# Recognizing strands and loops on a clostridial aspartate dehydrogenase

A site built from short strands and loops poses a mixed chemical problem. Nonpolar side chains lie among polar groups and exposed backbone, and a binder must cover the former while paying for any water it strips from the latter. Here the target is an aspartate dehydrogenase from Clostridia, possibly a single domain of it, and the binder is an antibody Fv.

Target sequence: MPLFHREKPIEYDRTRMSPAVRKSICTGEMTLGFIERDTNKFIDFGKARDQADLEAFCRRAGIAEKDLLTIY

Starting design: VH: EVQLLESGGGLVQPGGSLRLSCAASGFTFSKYIMSWVRQAPGKGLEWVSAISSKKDITYYADSVKGRFTISRDNSKNTLYLQMNSLRAEDTAVYYCVKLRADPKNPSQFYMDSWGRGTTVTVSS VL: QSVLTQPPSVSEAPGQRVTIACSGSSSNIGVNDVSWYQQLPGKAPTLLIYYNDKRASGVSDRFSGSKSGTSASLAISGLQSEDEADYYCAADLLFKPEIVFGGGTKVTVL

Folding the sequences together gives this model.
Amino acid sequence: MPLFHREKPIEYDRTRMSPAVRKSICTGEMTLGFIERDTNKFIDFGKARDQADLEAFCRRAGIAEKDLLTIY
Amino acid sequence: EVQLLESGGGLVQPGGSLRLSCAASGFTFSKYIMSWVRQAPGKGLEWVSAISSKKDITYYADSVKGRFTISRDNSKNTLYLQMNSLRAEDTAVYYCVKLRADPKNPSQFYMDSWGRGTTVTVSS
Amino acid sequence: QSVLTQPPSVSEAPGQRVTIACSGSSSNIGVNDVSWYQQLPGKAPTLLIYYNDKRASGVSDRFSGSKSGTSASLAISGLQSEDEADYYCAADLLFKPEIVFGGGTKVTVL
């Protein structure tokens, strides 16, 4: 039961958006979200405090971690 | 008055090593991201590397990854670039640069202060 | 092969206006601010413009910057002989923690 509360799917338009993590150049702080493919606009979904948050986000977005885009 | 004074350039053979230094004054060095930018003879500017103020987070252009190491000593107000496995295409003037962040978007930078540069020539 | 494209050179008579285009993409200028640098012959670059259109301290109001879409422009009005220099645009990349420069534009005063 330890992953039960982490498995809420995120609804998003997979044809127009890609899951991403934005890393601060200054601090390395990570913000999770989505990039609109046409504009590269980043839509903020919340901070990742550690690797577990990043992995949970990928599961909720229905992607493998290797498919998570990194932006700056 | 911000001053950035580079040293350590010179003539070196391919495969050799050099260490560049940049002495900084006139600002609180430990608060700023620092960077190296280079310019090959007769060519444009090329960003090389950057280092964060406190967390020793480092970034490199693909052309120098694995060969160059940026570092800093905040107690000495000094930025360094260790250059190993040098190649002819590394021949350039190397500038020490102070970065400023956009206060509304701290992941966006501009280079507000430049040193005079130090020349590195890699020649057999 | 610069990610940001500038004309290699522009020329005008003294007192005239020149503009320098800097063309990028949605993964640099389209999402990030542009800065401009002046490099006088034999000298280090210095900051001219940041945040697309803000002049650095001490920079004449003859220099102005703008950005639209994925392109930026630097304008120099009242062109003077001391404006002969190379001018570079720069922007951060979205997908790499890197700053890129345009190829540079040489301004010649005729």

Residues are numbered sequentially along each chain, not by an antibody convention. All structures and binding effects described here, however plausible, are computed and not measured.

At the start, heavy-chain Ile33, Ile57, Tyr59 and Phe109 surround the target's Ile25–Thr27 loop. Light-chain Ser26, Val31, Leu94 and Phe95 meet target Asn40 and Ile71, while light-chain Pro97 lies against target Ile25 and the C-terminal Tyr72. Each round alters the running best, initially this design, and is judged against it.

## CDR-L3 and the target's C-terminus

Round 1 examines heavy-chain Phe109→Trp / light-chain Phe95→Arg. Predicted binding is diminished, and the pair is dropped. The tryptophan keeps the old contact with target Ile25 but loses Cys26. The arginine leaves target Ile71 to lie against Leu69 and hydrogen-bond to the Thr70 backbone. An exposed hydrogen bond competes with water, so it may be poor compensation for lost nonpolar contact.

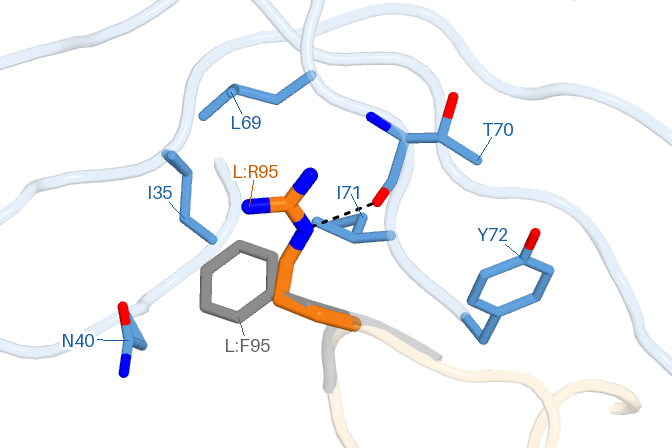
Light-chain Phe95→Arg is shown near target Leu69, Thr70 and Ile71, with the old side chain gray, the new one orange and target residues blue. Each close-up shows one of several predicted models, with close polar atoms joined by dashes; the text follows the consensus of the predictions, so the two can differ.

Per the model, round 2's light-chain Leu94→Val / Phe95→Tyr probably lowers affinity, so it is set aside. Valine preserves leucine's contacts with target Asn40 and Ile71 and its backbone hydrogen bond to Tyr72. Tyrosine retains target Ile71, adds Ile35 and hydrogen-bonds to Asn40. The interface looks richer, and the contacts do not explain the decline.

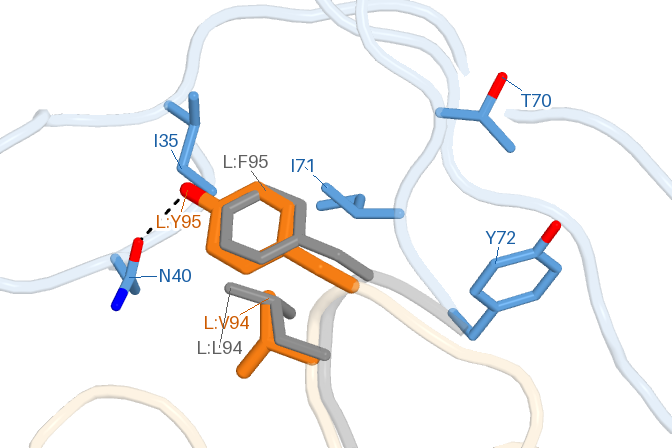
Light-chain Leu94→Val / Phe95→Tyr is shown with target Ile35, Asn40, Ile71 and Tyr72.

Owing to heavy-chain Tyr59→Ile / light-chain Phe95→Arg in round 3, the modelled complex weakens greatly, and the starting design stands. The arginine behaves as in round 1. Isoleucine still touches target Ile25 but cannot make tyrosine's hydrogen bond to that residue's backbone. Since both rounds share the arginine, the steeper fall suggests that replacing Tyr59 this way costs more than enlarging heavy-chain Phe109.

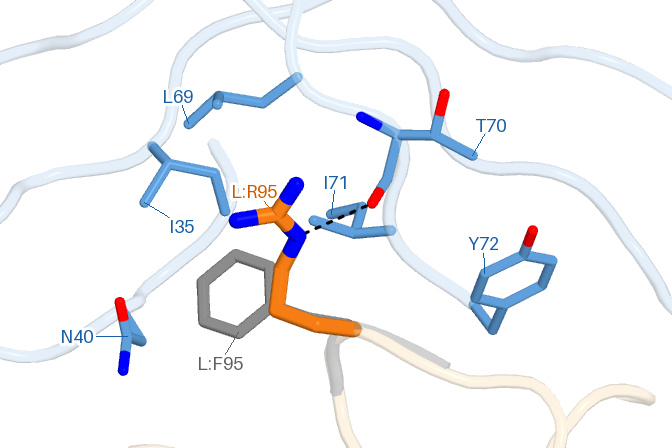
Light-chain Phe95→Arg is shown beside target Leu69, Thr70 and Ile71.

## The surface around target Ile25

Relative to the running best, round 4's heavy-chain Phe109→Ile / light-chain Pro97→Phe seems to strongly disfavor complex formation, and it is discarded. The original phenylalanine covers target Ile25 and Cys26, and the proline touches Ile25 and Tyr72. The variant yields no reliable binding geometry, so its contacts are unknown. Exchanging a compact, backbone-restraining proline for a large ring could distort CDR-L3, though either substitution may be responsible.

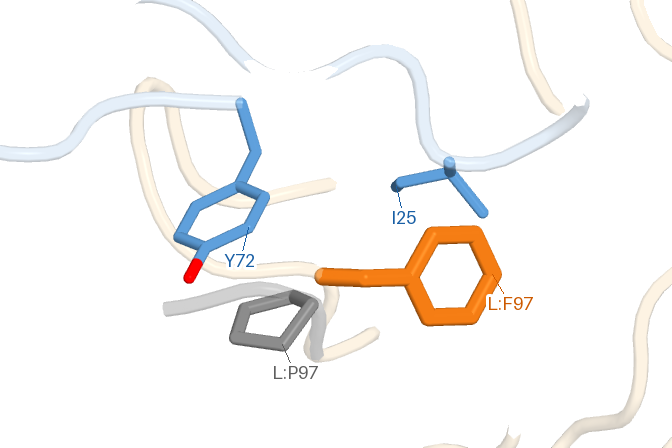
Light-chain Pro97→Phe is laid onto the earlier design's pose beside target Ile25 and Tyr72.

Round 5 examines heavy-chain Tyr59→Leu / light-chain Pro97→Thr. Predicted binding is sharply diminished, and neither substitution is kept. Again the model cannot place the antibody with confidence. Both original residues touch target Ile25, so losing an aromatic face and a rigid loop residue together may undo the surface that receives it.

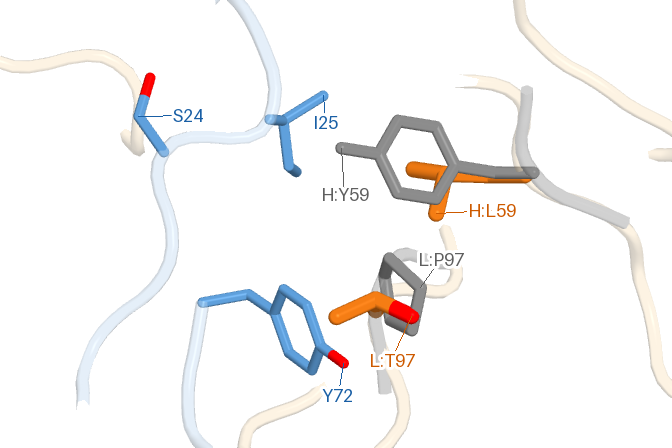
Light-chain Pro97→Thr and heavy-chain Tyr59→Leu are laid onto the earlier design's pose near target Ser24, Ile25 and Tyr72.

## The flanks at target Cys26, Thr27 and Asn40

In round 6, the model indicates that heavy-chain Ile57→Pro / light-chain Ser26→Val probably lowers affinity a great deal, and the pair is rejected. Proline maintains isoleucine's contact with target Thr27. Valine keeps the backbone hydrogen bond to target Asn40 but, lacking a hydroxyl, forfeits the one from serine's side chain. So small a change in contacts hardly accounts for the result, and proline may also strain CDR-H2.

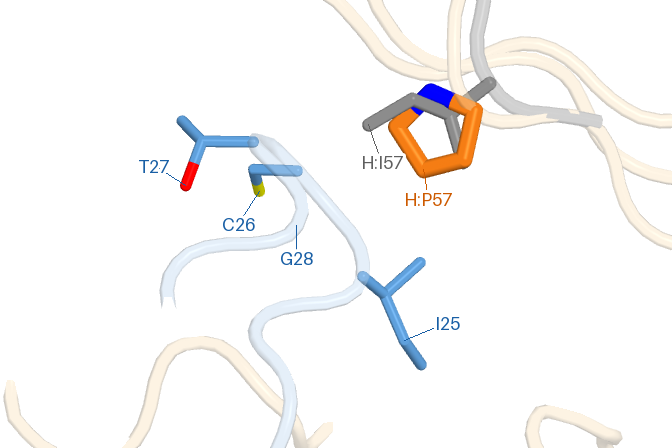
Heavy-chain Ile57→Pro is shown beside target Ile25 through Gly28.

With round 7's heavy-chain Tyr59→Leu / light-chain Leu94→Asn, the computed complex weakens severely, leaving the running best unchanged. No dependable arrangement emerges. The original Leu94 rests against target Asn40 and Ile71, and a polar amide is a poor chemical match for the latter. However, Tyr59→Leu also figures in round 5's steep decline, so the asparagine's share is uncertain.

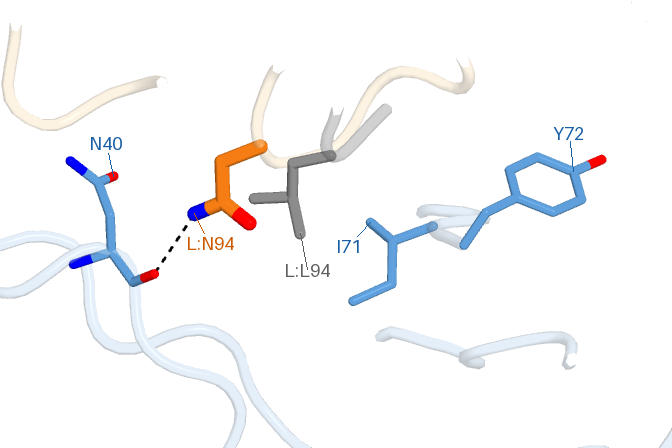
Light-chain Leu94→Asn is shown with target Asn40, Ile71 and Tyr72.

Compared with the running best, heavy-chain Ile33→Trp / light-chain Ser27→Thr in round 8 appears to disfavor complex formation heavily, and it is not retained. Threonine, like serine, only grazes target Asn40. Tryptophan extends isoleucine's contact with target Cys26 to include Ile25. Added contact need not mean a better fit, and the bulky indole may crowd this target loop.

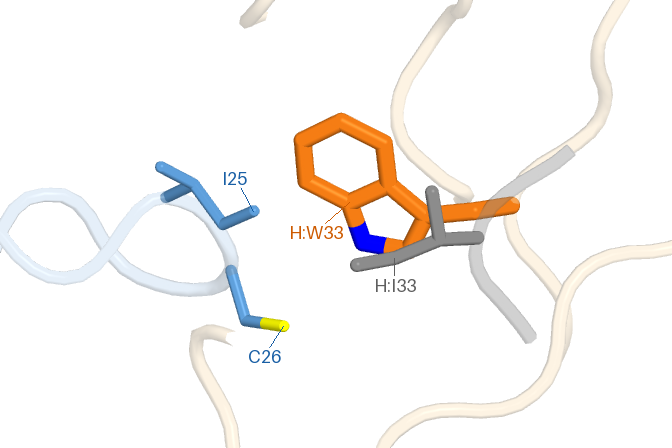
Heavy-chain Ile33→Trp is shown against target Ile25 and Cys26.

Round 9 examines light-chain Ser26→Asn / Phe95→Asp. Predicted binding is greatly diminished, and the starting design remains the running best. Serine originally hydrogen-bonds to target Asn40 and phenylalanine covers Ile71, but the variant's placement is too uncertain to interpret. A carboxylate is costly to dehydrate against a nonpolar surface, which offers one possible explanation.

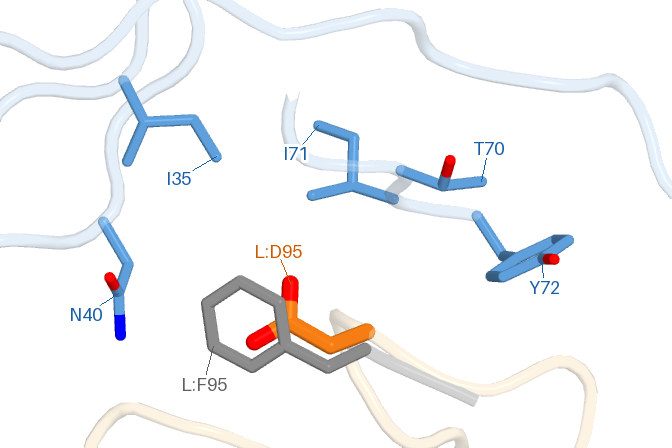
Light-chain Phe95→Asp is laid onto the earlier design's pose near target Ile35, Asn40 and Ile71.

## CDR-H3 and the strand from target Arg22 to Ser24

According to the model, round 10's heavy-chain Ser107→His / light-chain Asp92→Leu probably boosts affinity, and this variant becomes the running best. Serine only skims the target, whereas histidine lies along target Arg22, Lys23 and Ser24, hydrogen-bonding to the Ser24 backbone and to Thr31. Leucine meets target Tyr72, where aspartate had no stable contact. An imidazole offers both a flat face and polar nitrogens, while leucine suits an aromatic neighbor, so both may contribute.

Nearby, heavy-chain Pro106 gains a backbone hydrogen bond to target Ser24 and contact with Glu29, and heavy-chain Ala101 reaches target Cys26. Heavy-chain Tyr59 loses its hydrogen bond, which suggests that this bond alone does not explain the earlier declines.

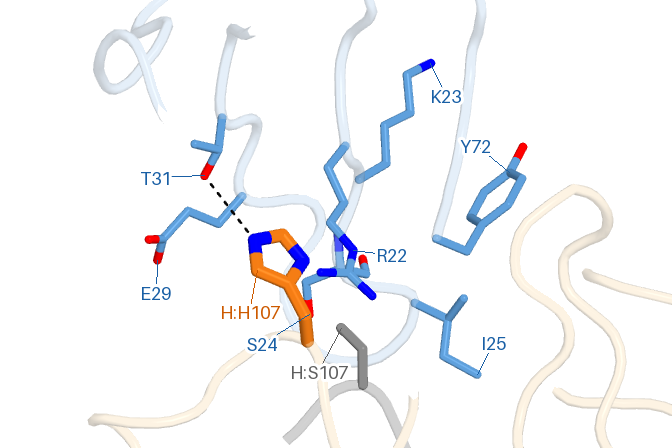
Heavy-chain Ser107→His is shown with target Arg22, Lys23, Ser24 and Thr31.

Following heavy-chain His107→Asp / Phe109→Tyr in round 11, the modelled complex stays about as stable as before, and the pair is not adopted. Aspartate gives up histidine's contacts and merely brushes target Arg22, while tyrosine retains little of phenylalanine's hold on target Ile25 and Cys26. Heavy-chain Tyr59 recovers its hydrogen bond, and heavy-chain Ile57 regains a contact with target Thr27 lost in round 10. These may offset the losses; in any case, histidine does not appear indispensable.

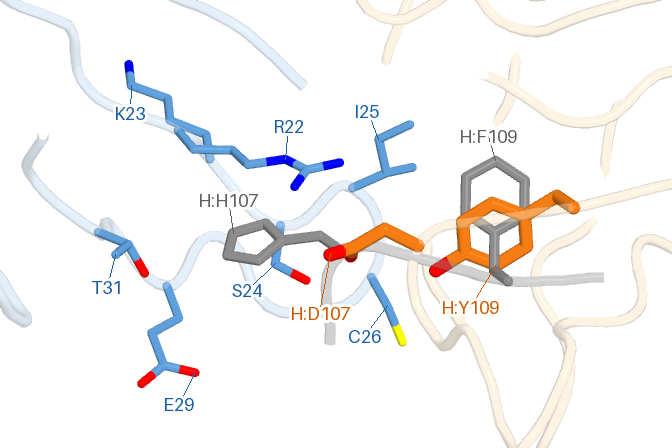
Heavy-chain His107→Asp / Phe109→Tyr is shown near target Arg22, Ile25 and Cys26.

Relative to the running best, round 12's heavy-chain His107→Ser / light-chain Leu94→Arg seems to disfavor complex formation, so it is dropped. The restored serine makes no lasting contact with the strand. Arginine keeps leucine's contact with target Ile71 and its backbone bond to Tyr72, but trades nonpolar contact with Asn40 for a hydrogen bond to its backbone. Either the vacated strand or the new charge could be responsible.

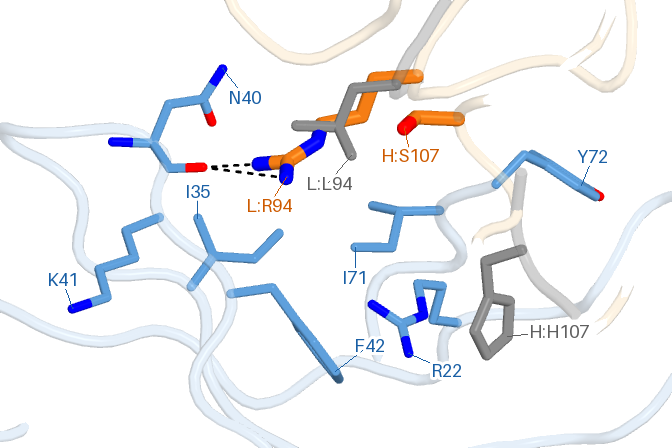
Light-chain Leu94→Arg and heavy-chain His107→Ser are shown with target Arg22, Asn40, Ile71 and Tyr72.

## The loop at target Cys26 and Thr27

Round 13 examines heavy-chain Ile33→Leu / Pro106→Leu. Predicted binding is essentially unaffected, and the round 10 design stands. Leu33 touches target Cys26 just as its isomer does. Leu106 also meets Cys26, giving up proline's contact with target Glu29 and its backbone bond to Ser24. Heavy-chain His107 loses its own bond to Ser24 but gains contact with target Tyr72, so gains and losses plausibly cancel.

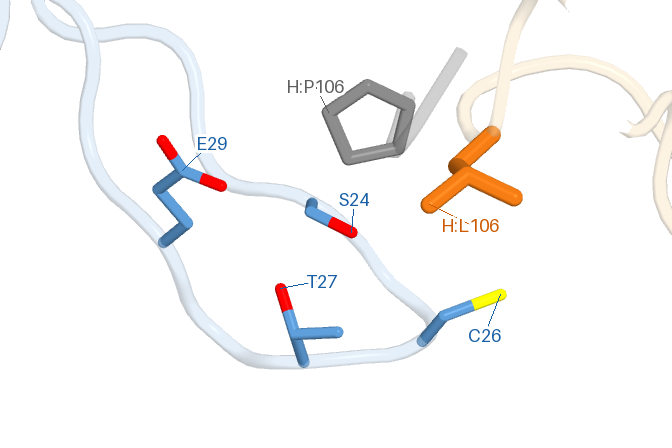
Heavy-chain Pro106→Leu is shown among target Ser24, Cys26, Thr27 and Glu29.

Per the model, heavy-chain Ile33→Gly / Ala101→Tyr in round 14 probably boosts affinity, and it is carried forward as the running best. Glycine nearly abandons target Cys26, while tyrosine extends alanine's contact with Cys26 to Thr27. Heavy-chain Ser52 now meets Thr27 too, and heavy-chain Ser53 hydrogen-bonds to the Cys26 backbone through both its main chain and its hydroxyl.

Removing bulk at position 33 may let the target loop settle against CDR-H2 while the tyrosine covers it. That reading fits the earlier tryptophan and leucine variants, although neither substitution is tested alone. The gain comes despite lost hydrogen bonds from heavy-chain His107 to target Ser24 and from the light-chain Ser26 side chain to target Asn40.

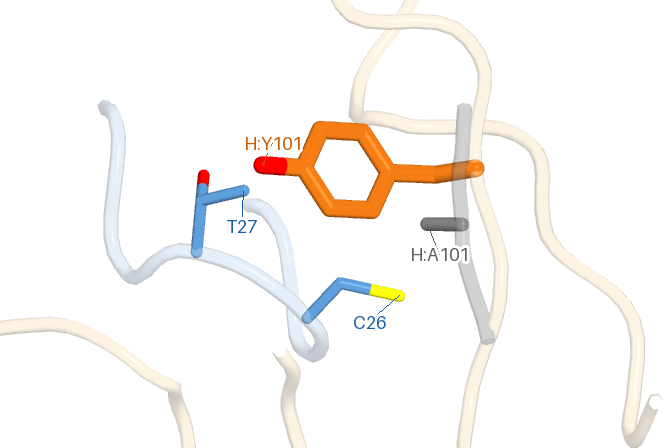
Heavy-chain Ala101→Tyr is shown beside target Cys26 and Thr27.

With round 15's heavy-chain Ala50→Glu / Ser53→Gly, the computed complex holds about as well as before, and the running best is unchanged. Glutamate reaches target Ile25, which alanine scarcely meets. Glycine loses the hydroxyl's hydrogen bond to target Cys26 but preserves the one between backbones. The hydroxyl may be dispensable, or new contacts, including light-chain Ile99 against target Ile25, may compensate.

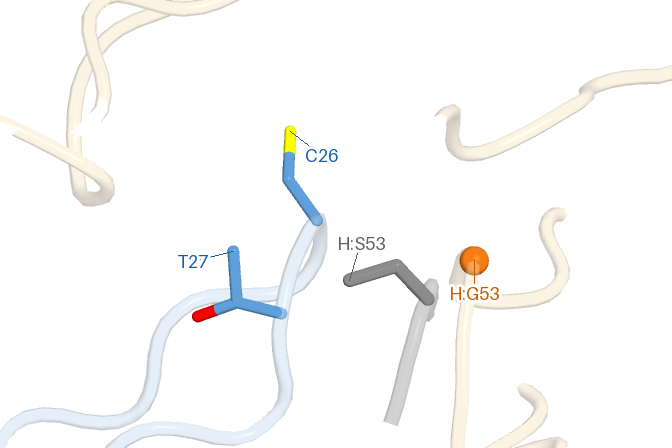
Heavy-chain Ser53→Gly is shown beside target Cys26 and Thr27.

## The assembled interface

The best design is that of round 14, carrying heavy-chain Ile33→Gly / Ala101→Tyr / Ser107→His and light-chain Asp92→Leu. Its interface is modelled with confidence, and it is predicted to bind far better than the starting design.

Final design: VH: EVQLLESGGGLVQPGGSLRLSCAASGFTFSKYGMSWVRQAPGKGLEWVSAISSKKDITYYADSVKGRFTISRDNSKNTLYLQMNSLRAEDTAVYYCVKLRYDPKNPHQFYMDSWGRGTTVTVSS VL: QSVLTQPPSVSEAPGQRVTIACSGSSSNIGVNDVSWYQQLPGKAPTLLIYYNDKRASGVSDRFSGSKSGTSASLAISGLQSEDEADYYCAALLLFKPEIVFGGGTKVTVL

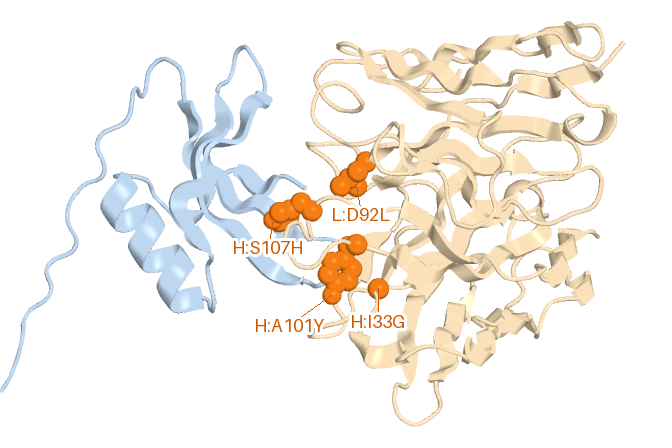
The whole final complex is shown with the target pale blue, the binder pale orange and the side chains that differ from the start as orange spheres.

Because every round pairs substitutions, preferences at single positions remain inferences. Around target Ile25, Cys26 and Thr27, the predictions favor aromatic rings at heavy-chain 59, 101 and 109, a minimal residue at heavy-chain 33, and backbone hydrogen bonding from heavy-chain 53. Along target Arg22 to Ser24, they favor histidine at heavy-chain 107, although a variant with aspartate fares similarly.

Against target Ile35, Asn40, Ile71 and Tyr72, the predictions favor a nonpolar CDR-L3 with Leu92, Leu94, Phe95 and Pro97, anchored by the backbone bond from light-chain 94 to target Tyr72. They disfavor variants with charged or polar side chains at light-chain 94 or 95, replacements for light-chain Pro97 or Ser26, aliphatic residues at heavy-chain 59 or 109, proline at heavy-chain 57, or tryptophan at heavy-chain 33 or 109. Overall, they favor nonpolar cover for this site that leaves room for the backbones to meet.